The target is small ribosomal subunit protein bS6.

Target sequence: MTVDYEVTYILRPNLEETEVEERANVIAESLKADGGEVQNVEKLGKKRLAYEIADLREGFYVVMSFRAEAHAAKELERHLGLDDDVIRALLIKLDKRALAAAAAGPPPAPVAPNTPYAH

Starting binder sequence: QPPPSVKQWALLFRLMFLALMEQKPKTVDEVLEAVKEMLKEKGVEIPESALESPYYRKHMKEELKKYQQ

Predicted complex (target, then binder):
């Protein structure tokens, strides 16, 4: 079963623009090799970081939208976590049913009878 | 009033990540305020049910733990 995902990842700031493009392409091809379908890759450019991530104050932000089975998405997350050029990543599953349930709020709590123990 | 689209949810999680990385928030409420400010700057309206949902807040908590070490 394939589901929509979006991953946002940050590349180290000392990459050249062509290297950023190459790294984004390699990541996309790795997902395709695992059976995923890349829908969009958006480069947001270099942005400041508010705190010490590996002593870095900036990084290149890339957003990839894709559709895949859970195993491919999990392998992508593992790969990004081991990539020396990737500072941070956030992978989000965009399951329409789960997101619709989340927007509706929590289900009513089961009624917990507060029966005193009569003994 | 209408539930958020998949595209709106994707934007919310992208903005959460940006807020965490760019503003160093310490609490879930600070993350949420940063996201609301970013939405206002972009002129984007998101249903309040998503912004205040336990689902979104849970993800904020999980991500905050990663950065508080």

All structures and outcomes here are computed predictions, and none has been confirmed by experiment.

## Candidate 1

The starting binder is the first parent sequence. What does P3S/F17I/E63V do to it?

Result: The changes are predicted to impair binding. In the parent, Phe17 on helix 1 rests against target Thr8, Ile10, Tyr61, Arg88, Ala89 and Leu90, Glu63 meets target Leu90, and Pro3 grazes target Ala103. The candidate cannot be placed reliably on the target. Losing the broad aromatic ring is a plausible cause, but the three changes are not separated here.

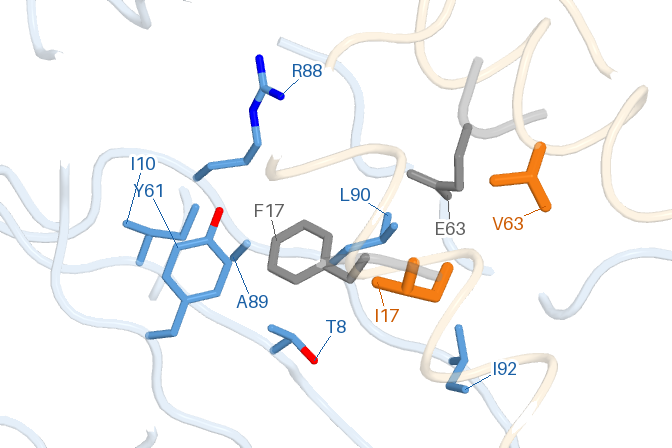
F17I and E63V near target Thr8, Ile10, Arg88 and Leu90, with old side chains gray, new ones orange and target residues blue. In every panel, a dashed line is a polar contact in that particular model; the discussion ignores those that don't recur across predictions.

## Candidate 2

How does the binder fare with M21I, in helix 1?

Result: Predicted binding is impaired. Binder Met21 touches target Ile10, Ile53 and Arg88, and its backbone forms a hydrogen bond with that of target Ala50. No dependable bound arrangement emerges with isoleucine, whose shorter, branched side chain may not reach where flexible methionine does.

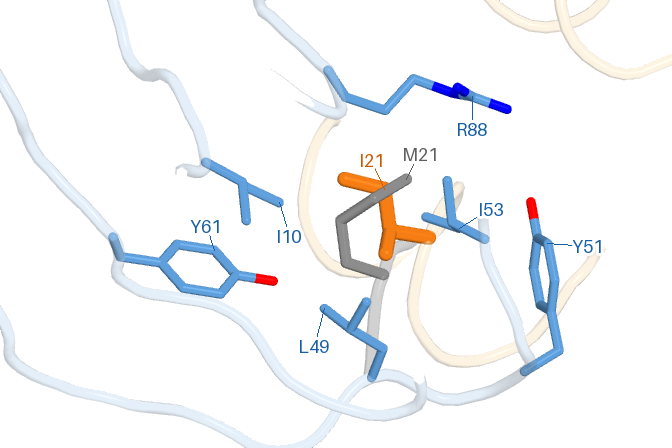
M21I beside target Ile10, Tyr51, Ile53 and Arg88.

## Candidate 3

What follows from F17R/E22D/S49A?

Result: This set is predicted to impair binding severely, leaving the binder's placement uncertain. Binder Glu22 and Ser49 only brush the target in the parent, whereas Phe17 is extensively engaged. Arginine there would bring a positive charge to a largely nonpolar patch beside target Arg88, a likely mismatch, although the other changes may contribute.

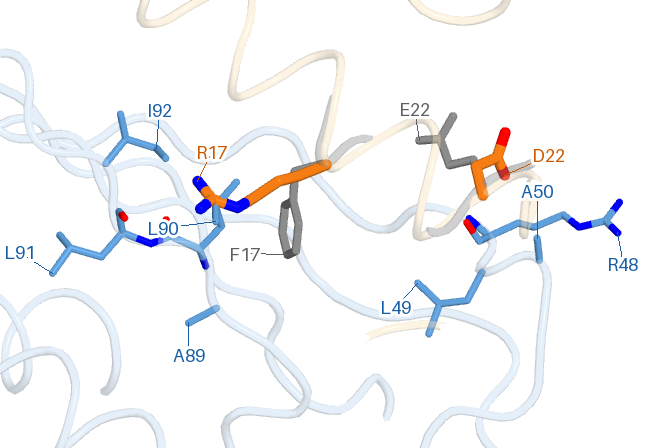
F17R and E22D laid onto the parent's pose, near target Arg48, Ala50, Ala89 and Leu90.

## Candidate 4

What happens when E22F puts an aromatic ring on helix 1?

Result: The change is predicted to impair binding. Binder Glu22 lies at the fringe of target Lys47, Arg48, Ala50 and Tyr61, and the candidate's contacts cannot be assigned with confidence. An acidic side chain may suit those basic neighbors better than a bulky, uncharged ring.

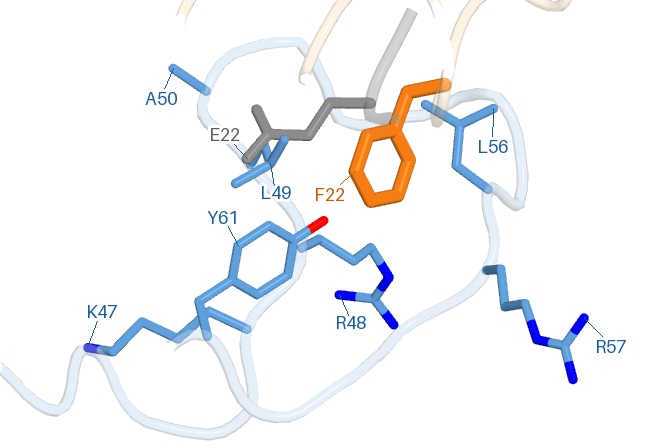
E22F alongside target Lys47, Arg48, Ala50 and Tyr61.

## Candidate 5

R14K exchanges one positive side chain for another in helix 1. What is the effect?

Result: Lysine impairs predicted binding and gives no trustworthy model of the complex. Binder Arg14 forms salt bridges with target Glu6 and Glu42 and leans on target Val63. Its flat guanidinium group can donate hydrogen bonds in several directions, so it probably spans the two acids better than lysine's single amine.

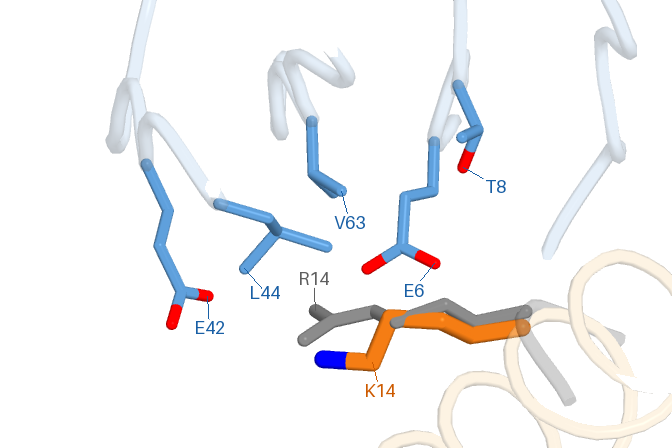
R14K with target Glu6, Glu42 and Val63.

## Candidate 6

Y56F removes a hydroxyl group from helix 4. How does the design respond?

Result: The change is predicted to improve binding, and it enters the parent sequence. Neither ring makes lasting contact with the target. Elsewhere, binder Glu22 settles against target Lys47, while binder Phe17 loses target Tyr61 and binder Glu63 loses target Leu90. These shifts do not clearly explain the gain, which might arise within the binder's own fold.

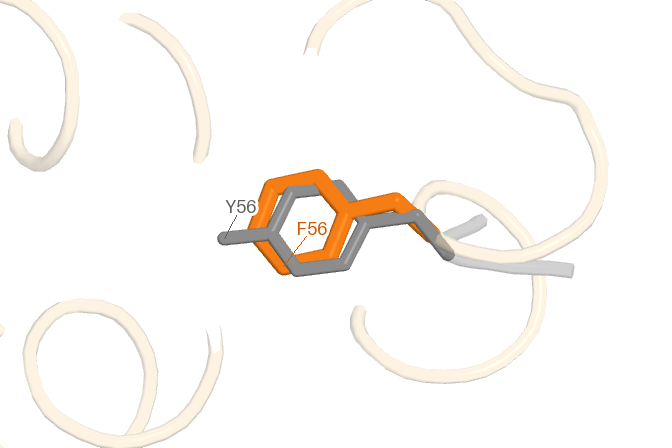
Y56F, with no target residue close enough to draw.

## Candidate 7

What does V31L/L51I/K65E, spread over helices 2, 3 and 4, do to the new parent?

Result: Together they improve predicted binding, and all three are carried forward. None of these positions steadily touches the target before or after. Binder Glu63 regains target Leu90, and binder Glu22 loses its packing on target Lys47. The effect appears indirect and cannot be assigned to any one change.

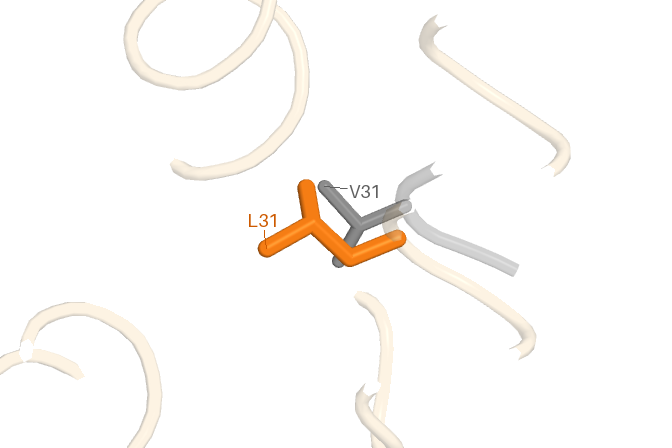
V31L, with no target residue within drawing range.

## Candidate 8

How does W9Y/E22F/S49A compare with the parent sequence?

Result: It is predicted to impair binding greatly, and no reliable placement is found. In the parent, Trp9 lies against Leu99, Ala102 and Ala103 of a target helix, Ser49 now also rests on target Ala103, and Glu22 remains peripheral. Shrinking two side chains may loosen the hold on that helix, while E22F has already proved unfavorable in an earlier prediction.

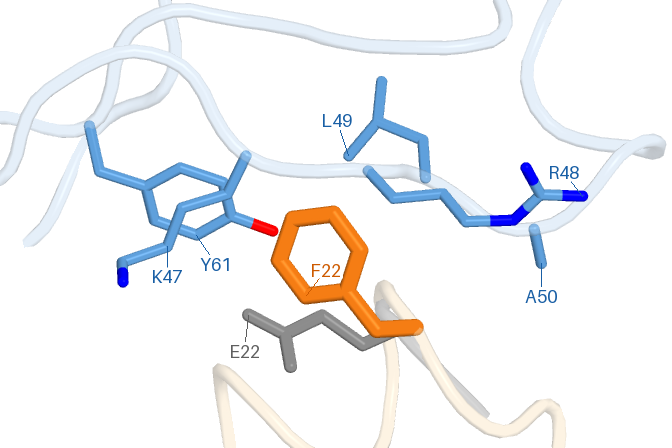
E22F laid onto the parent's pose, beside target Lys47, Arg48, Leu49 and Tyr61.

## Candidate 9

What comes of L20M, in helix 1?

Result: Predicted binding is essentially unchanged, and the parent sequence stays. Neither side chain consistently reaches the target, which may be why one hydrophobic residue can stand in for the other. Binder Lys24 loses its contact with target Ala50 at no evident net cost.

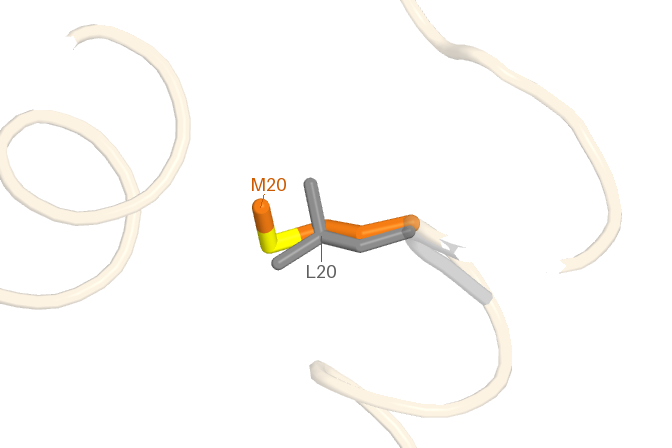
L20M, with no target residue near enough to show.

## Candidate 10

A10D adds a carboxylate to helix 1. What does that do?

Result: Modelled binding is strongly impaired. Binder Ala10 sits against target Leu94, and with aspartate the binding arrangement becomes uncertain. A larger, charged group probably fits poorly against leucine, where it would shed water without compensation, and nearby target Glu6 may repel it.

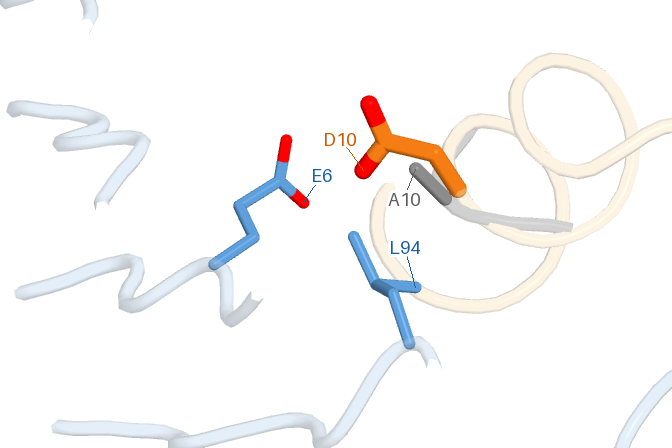
A10D next to target Glu6 and Leu94.

## Candidate 11

What is the effect of P4M, in the loop before helix 1?

Result: Methionine is predicted to impair binding sharply. Binder Pro4 presses on target Ala103, which Met4 only skims. Binder Ser49 also loses that alanine, although binder Met21 gains target Leu49. Proline's ring restricts the backbone and may hold this loop against the target helix in a way that a flexible residue cannot.

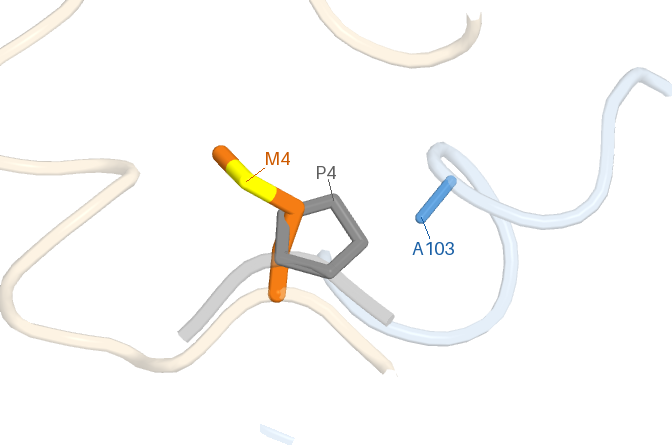
P4M beside target Ala103.

## Candidate 12

How does F17I behave on its own?

Result: It causes a large impairment in predicted binding. Binder Phe17 covers Thr8, Ile10, Arg88, Ala89 and Leu90 on the target's strands, while Ile17 keeps only target Thr8 and Leu90. Binder Glu63 also loses target Leu90, and binder Met21 picks up target Tyr61. Being hydrophobic seems insufficient at position 17, where the ring's breadth and reach probably matter. That reading also fits candidates 1 and 3.

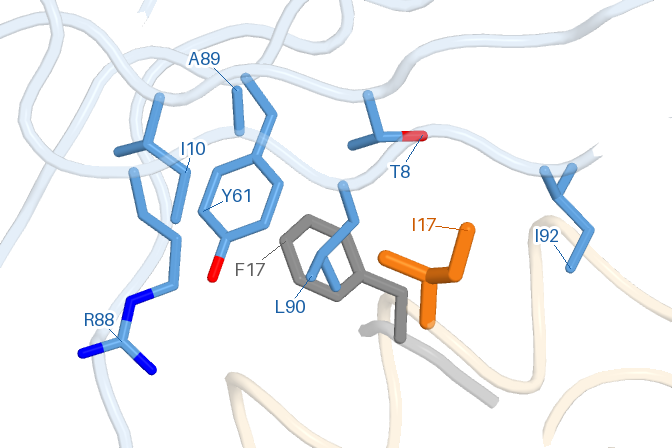
F17I among target Thr8, Ile10, Arg88, Ala89 and Leu90.

## Candidate 13

Y67V shortens a side chain near the end of helix 4. What follows?

Result: Valine is predicted to improve binding and joins the parent sequence. Binder Tyr67 touches target Tyr51 and Arg88 in the starting design but has no stable contact by this stage. Val67 nestles against target Tyr51, and binder Met21 gains target Leu49. The compact side chain may let this target loop fit more closely against the binder.

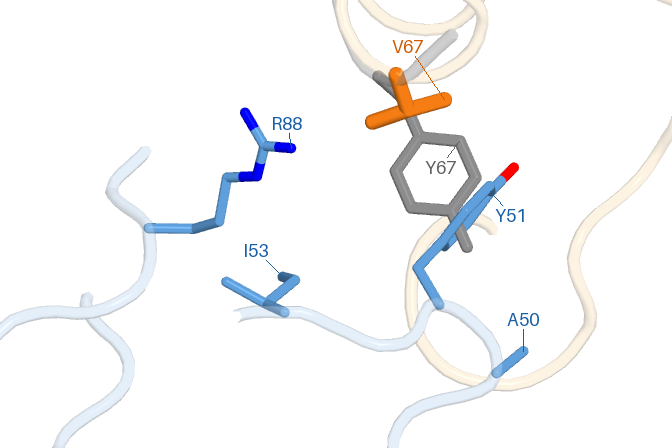
Y67V near target Ala50, Tyr51, Ile53 and Arg88.

## Candidate 14

What happens when R14L replaces a charged side chain with a nonpolar one?

Result: Predicted binding is heavily impaired. The salt bridges to target Glu6 and Glu42 disappear, as does the contact with target Val63. The binder shifts, its Leu14 meets target Thr8 and Tyr61, and its Met21 loses target Leu49. Taken with R14K, this suggests that the site needs both the charge and the shape of arginine.

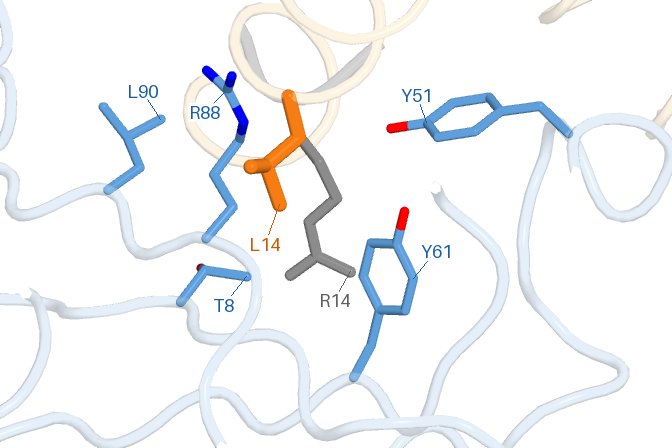
R14L with the old binder laid onto the new pose, near target Thr8, Tyr61 and Leu90.

## Candidate 15

How does the design respond to F13R/F17E/Y55A?

Result: The combination is predicted to impair binding drastically, with no credible bound position. It removes the binder's rings from three surfaces: Phe13 from target Ile92, Phe17 from the patch around target Ile10 and Leu90, and Tyr55 from target Leu99 and Ala102. Two charges and a methyl group are probably poor substitutes on these mostly nonpolar sites, though their separate costs are unknown.

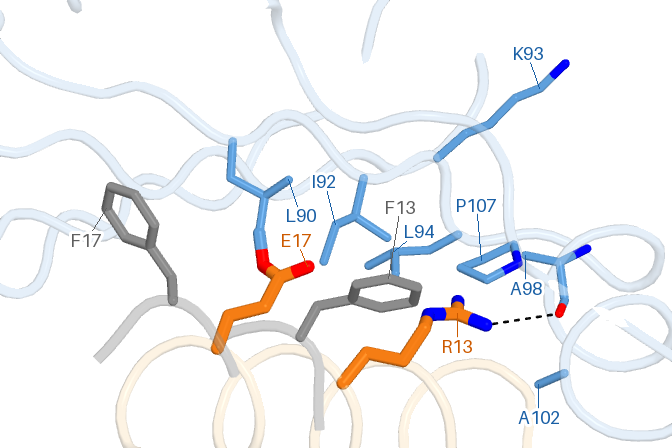
F17E and F13R near target Leu90, Ile92, Lys93 and Leu94.

## Candidate 16

What does the single change Y55N do in helix 4?

Result: Asparagine greatly impairs computed binding. Binder Tyr55 rests on target Leu99 and Ala102, whereas Asn55 only grazes target Ala102, Ala104, Gly105 and Pro107. The binder moves, and its Pro4, Trp9 and Met21 lose target Ala103, Ala102 and Tyr51, respectively. The ring appears to brace the binder against the target helix, a role that a short polar side chain fills poorly.

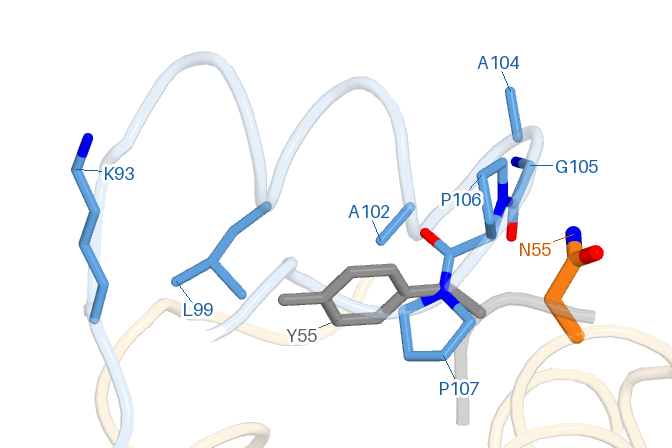
Y55N with target Leu99, Ala102, Gly105 and Pro107.

## Candidate 17

What is the outcome of W9Y alone?

Result: It is predicted to impair binding severely. Binder Trp9 spans target Leu99, Ala102 and Ala103, but Tyr9 retains only the leucine. Tryptophan's fused rings probably cover the shallow surface formed by the alanines better than a single ring. This change could account for much of the loss in candidate 8.

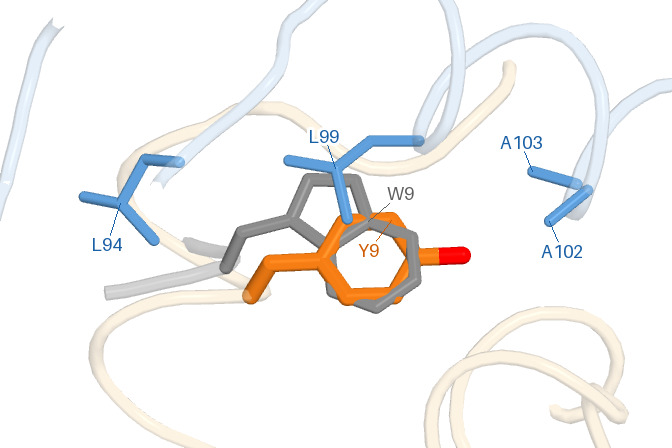
W9Y beside target Leu99, Ala102 and Ala103.

## Candidate 18

L18I moves a side chain's branch point in helix 1. What is the effect?

Result: Isoleucine improves predicted binding and is kept in the parent sequence. Both isomers touch target Lys47 and Tyr61, and binder Met21 loses target Leu49. The contacts do not explain the improvement, though a subtle difference in fit is possible.

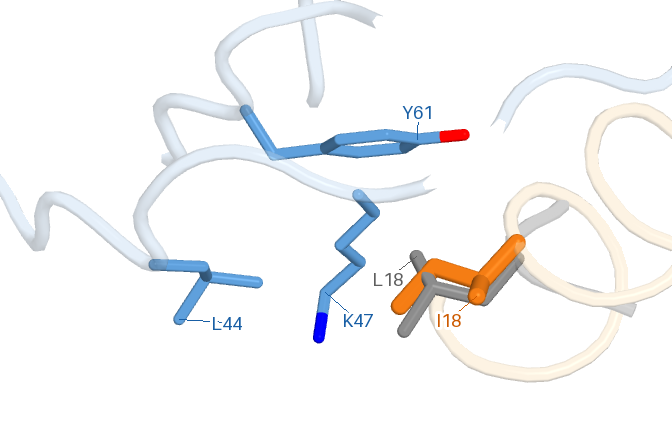
L18I near target Leu44, Lys47 and Tyr61.

## Candidate 19

How does E22F fare in this updated parent sequence?

Result: Here it is predicted to impair binding strongly. Binder Glu22 lightly brushes target Arg48 and Ala50, while Phe22 lies against target Lys47, Arg48, Leu49 and Tyr61. Binder Ile18 loses target Lys47. The ring may crowd its neighbor while removing a negative charge from a basic region, so added contact need not mean a better interface.

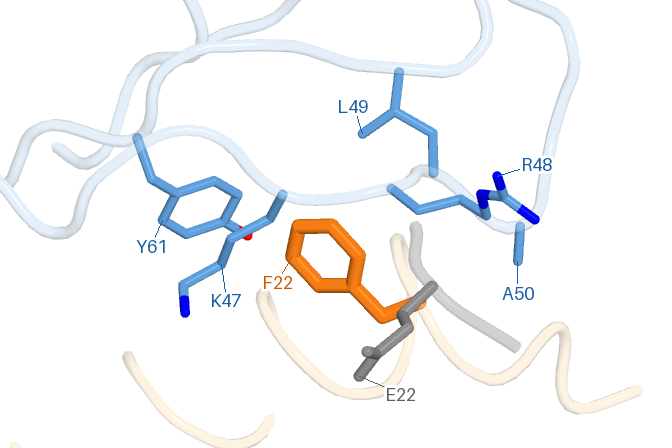
E22F among target Lys47, Arg48, Leu49 and Tyr61.

## What the predictions favor

The best design is candidate 18, which carries L18I/V31L/L51I/Y56F/K65E/Y67V. Together these changes are predicted to improve binding greatly over the start, and the interface is modelled with confidence.

Final binder sequence: QPPPSVKQWALLFRLMFIALMEQKPKTVDELLEAVKEMLKEKGVEIPESAIESPYFRKHMKEELEKVQQ

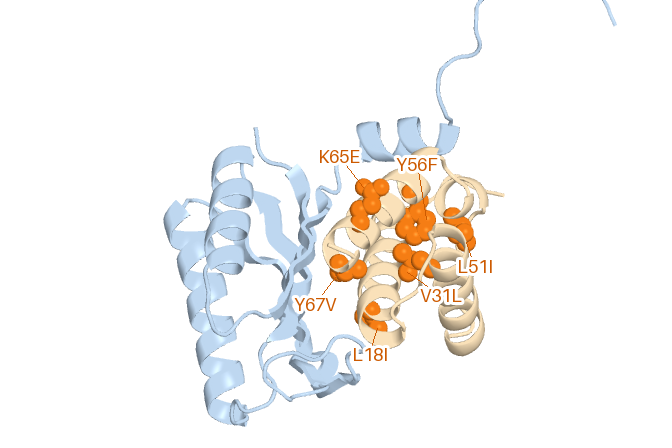
The whole final complex, with the target pale blue, the binder pale orange and side chains that differ from the start as orange spheres.

The predictions favor a binder that lays a mostly hydrophobic helix across the target's strands and holds the target's helix with large rings. On the strands, binder Phe17 covers the patch around target Ile10 and Leu90, and binder Arg14 bridges target Glu6 and Glu42. Small, nonpolar binder Ala10 fits against target Leu94. Binder Phe13 meets target Ile92, though it is never changed alone. On the target helix, binder Trp9 and Tyr55 cover Leu99 and Ala102, with rigid binder Pro4 against target Ala103.

Toward the target loop around Tyr51, the favored binder residues are isoleucine at 18, flexible methionine at 21 and compact valine at 67, with glutamate preferred to phenylalanine at 22. Further predicted gains come from positions without steady target contact, namely Y56F and the set V31L/L51I/K65E.

The changes to avoid are shrinking the rings at binder positions 9, 17 and 55, placing charges against the nonpolar patches, exchanging Pro4 for a long flexible residue, and adding an aromatic ring at 22. Even seemingly conservative changes such as R14K, W9Y and M21I are disfavored, which suggests that this target selects for side-chain shape as well as chemical class.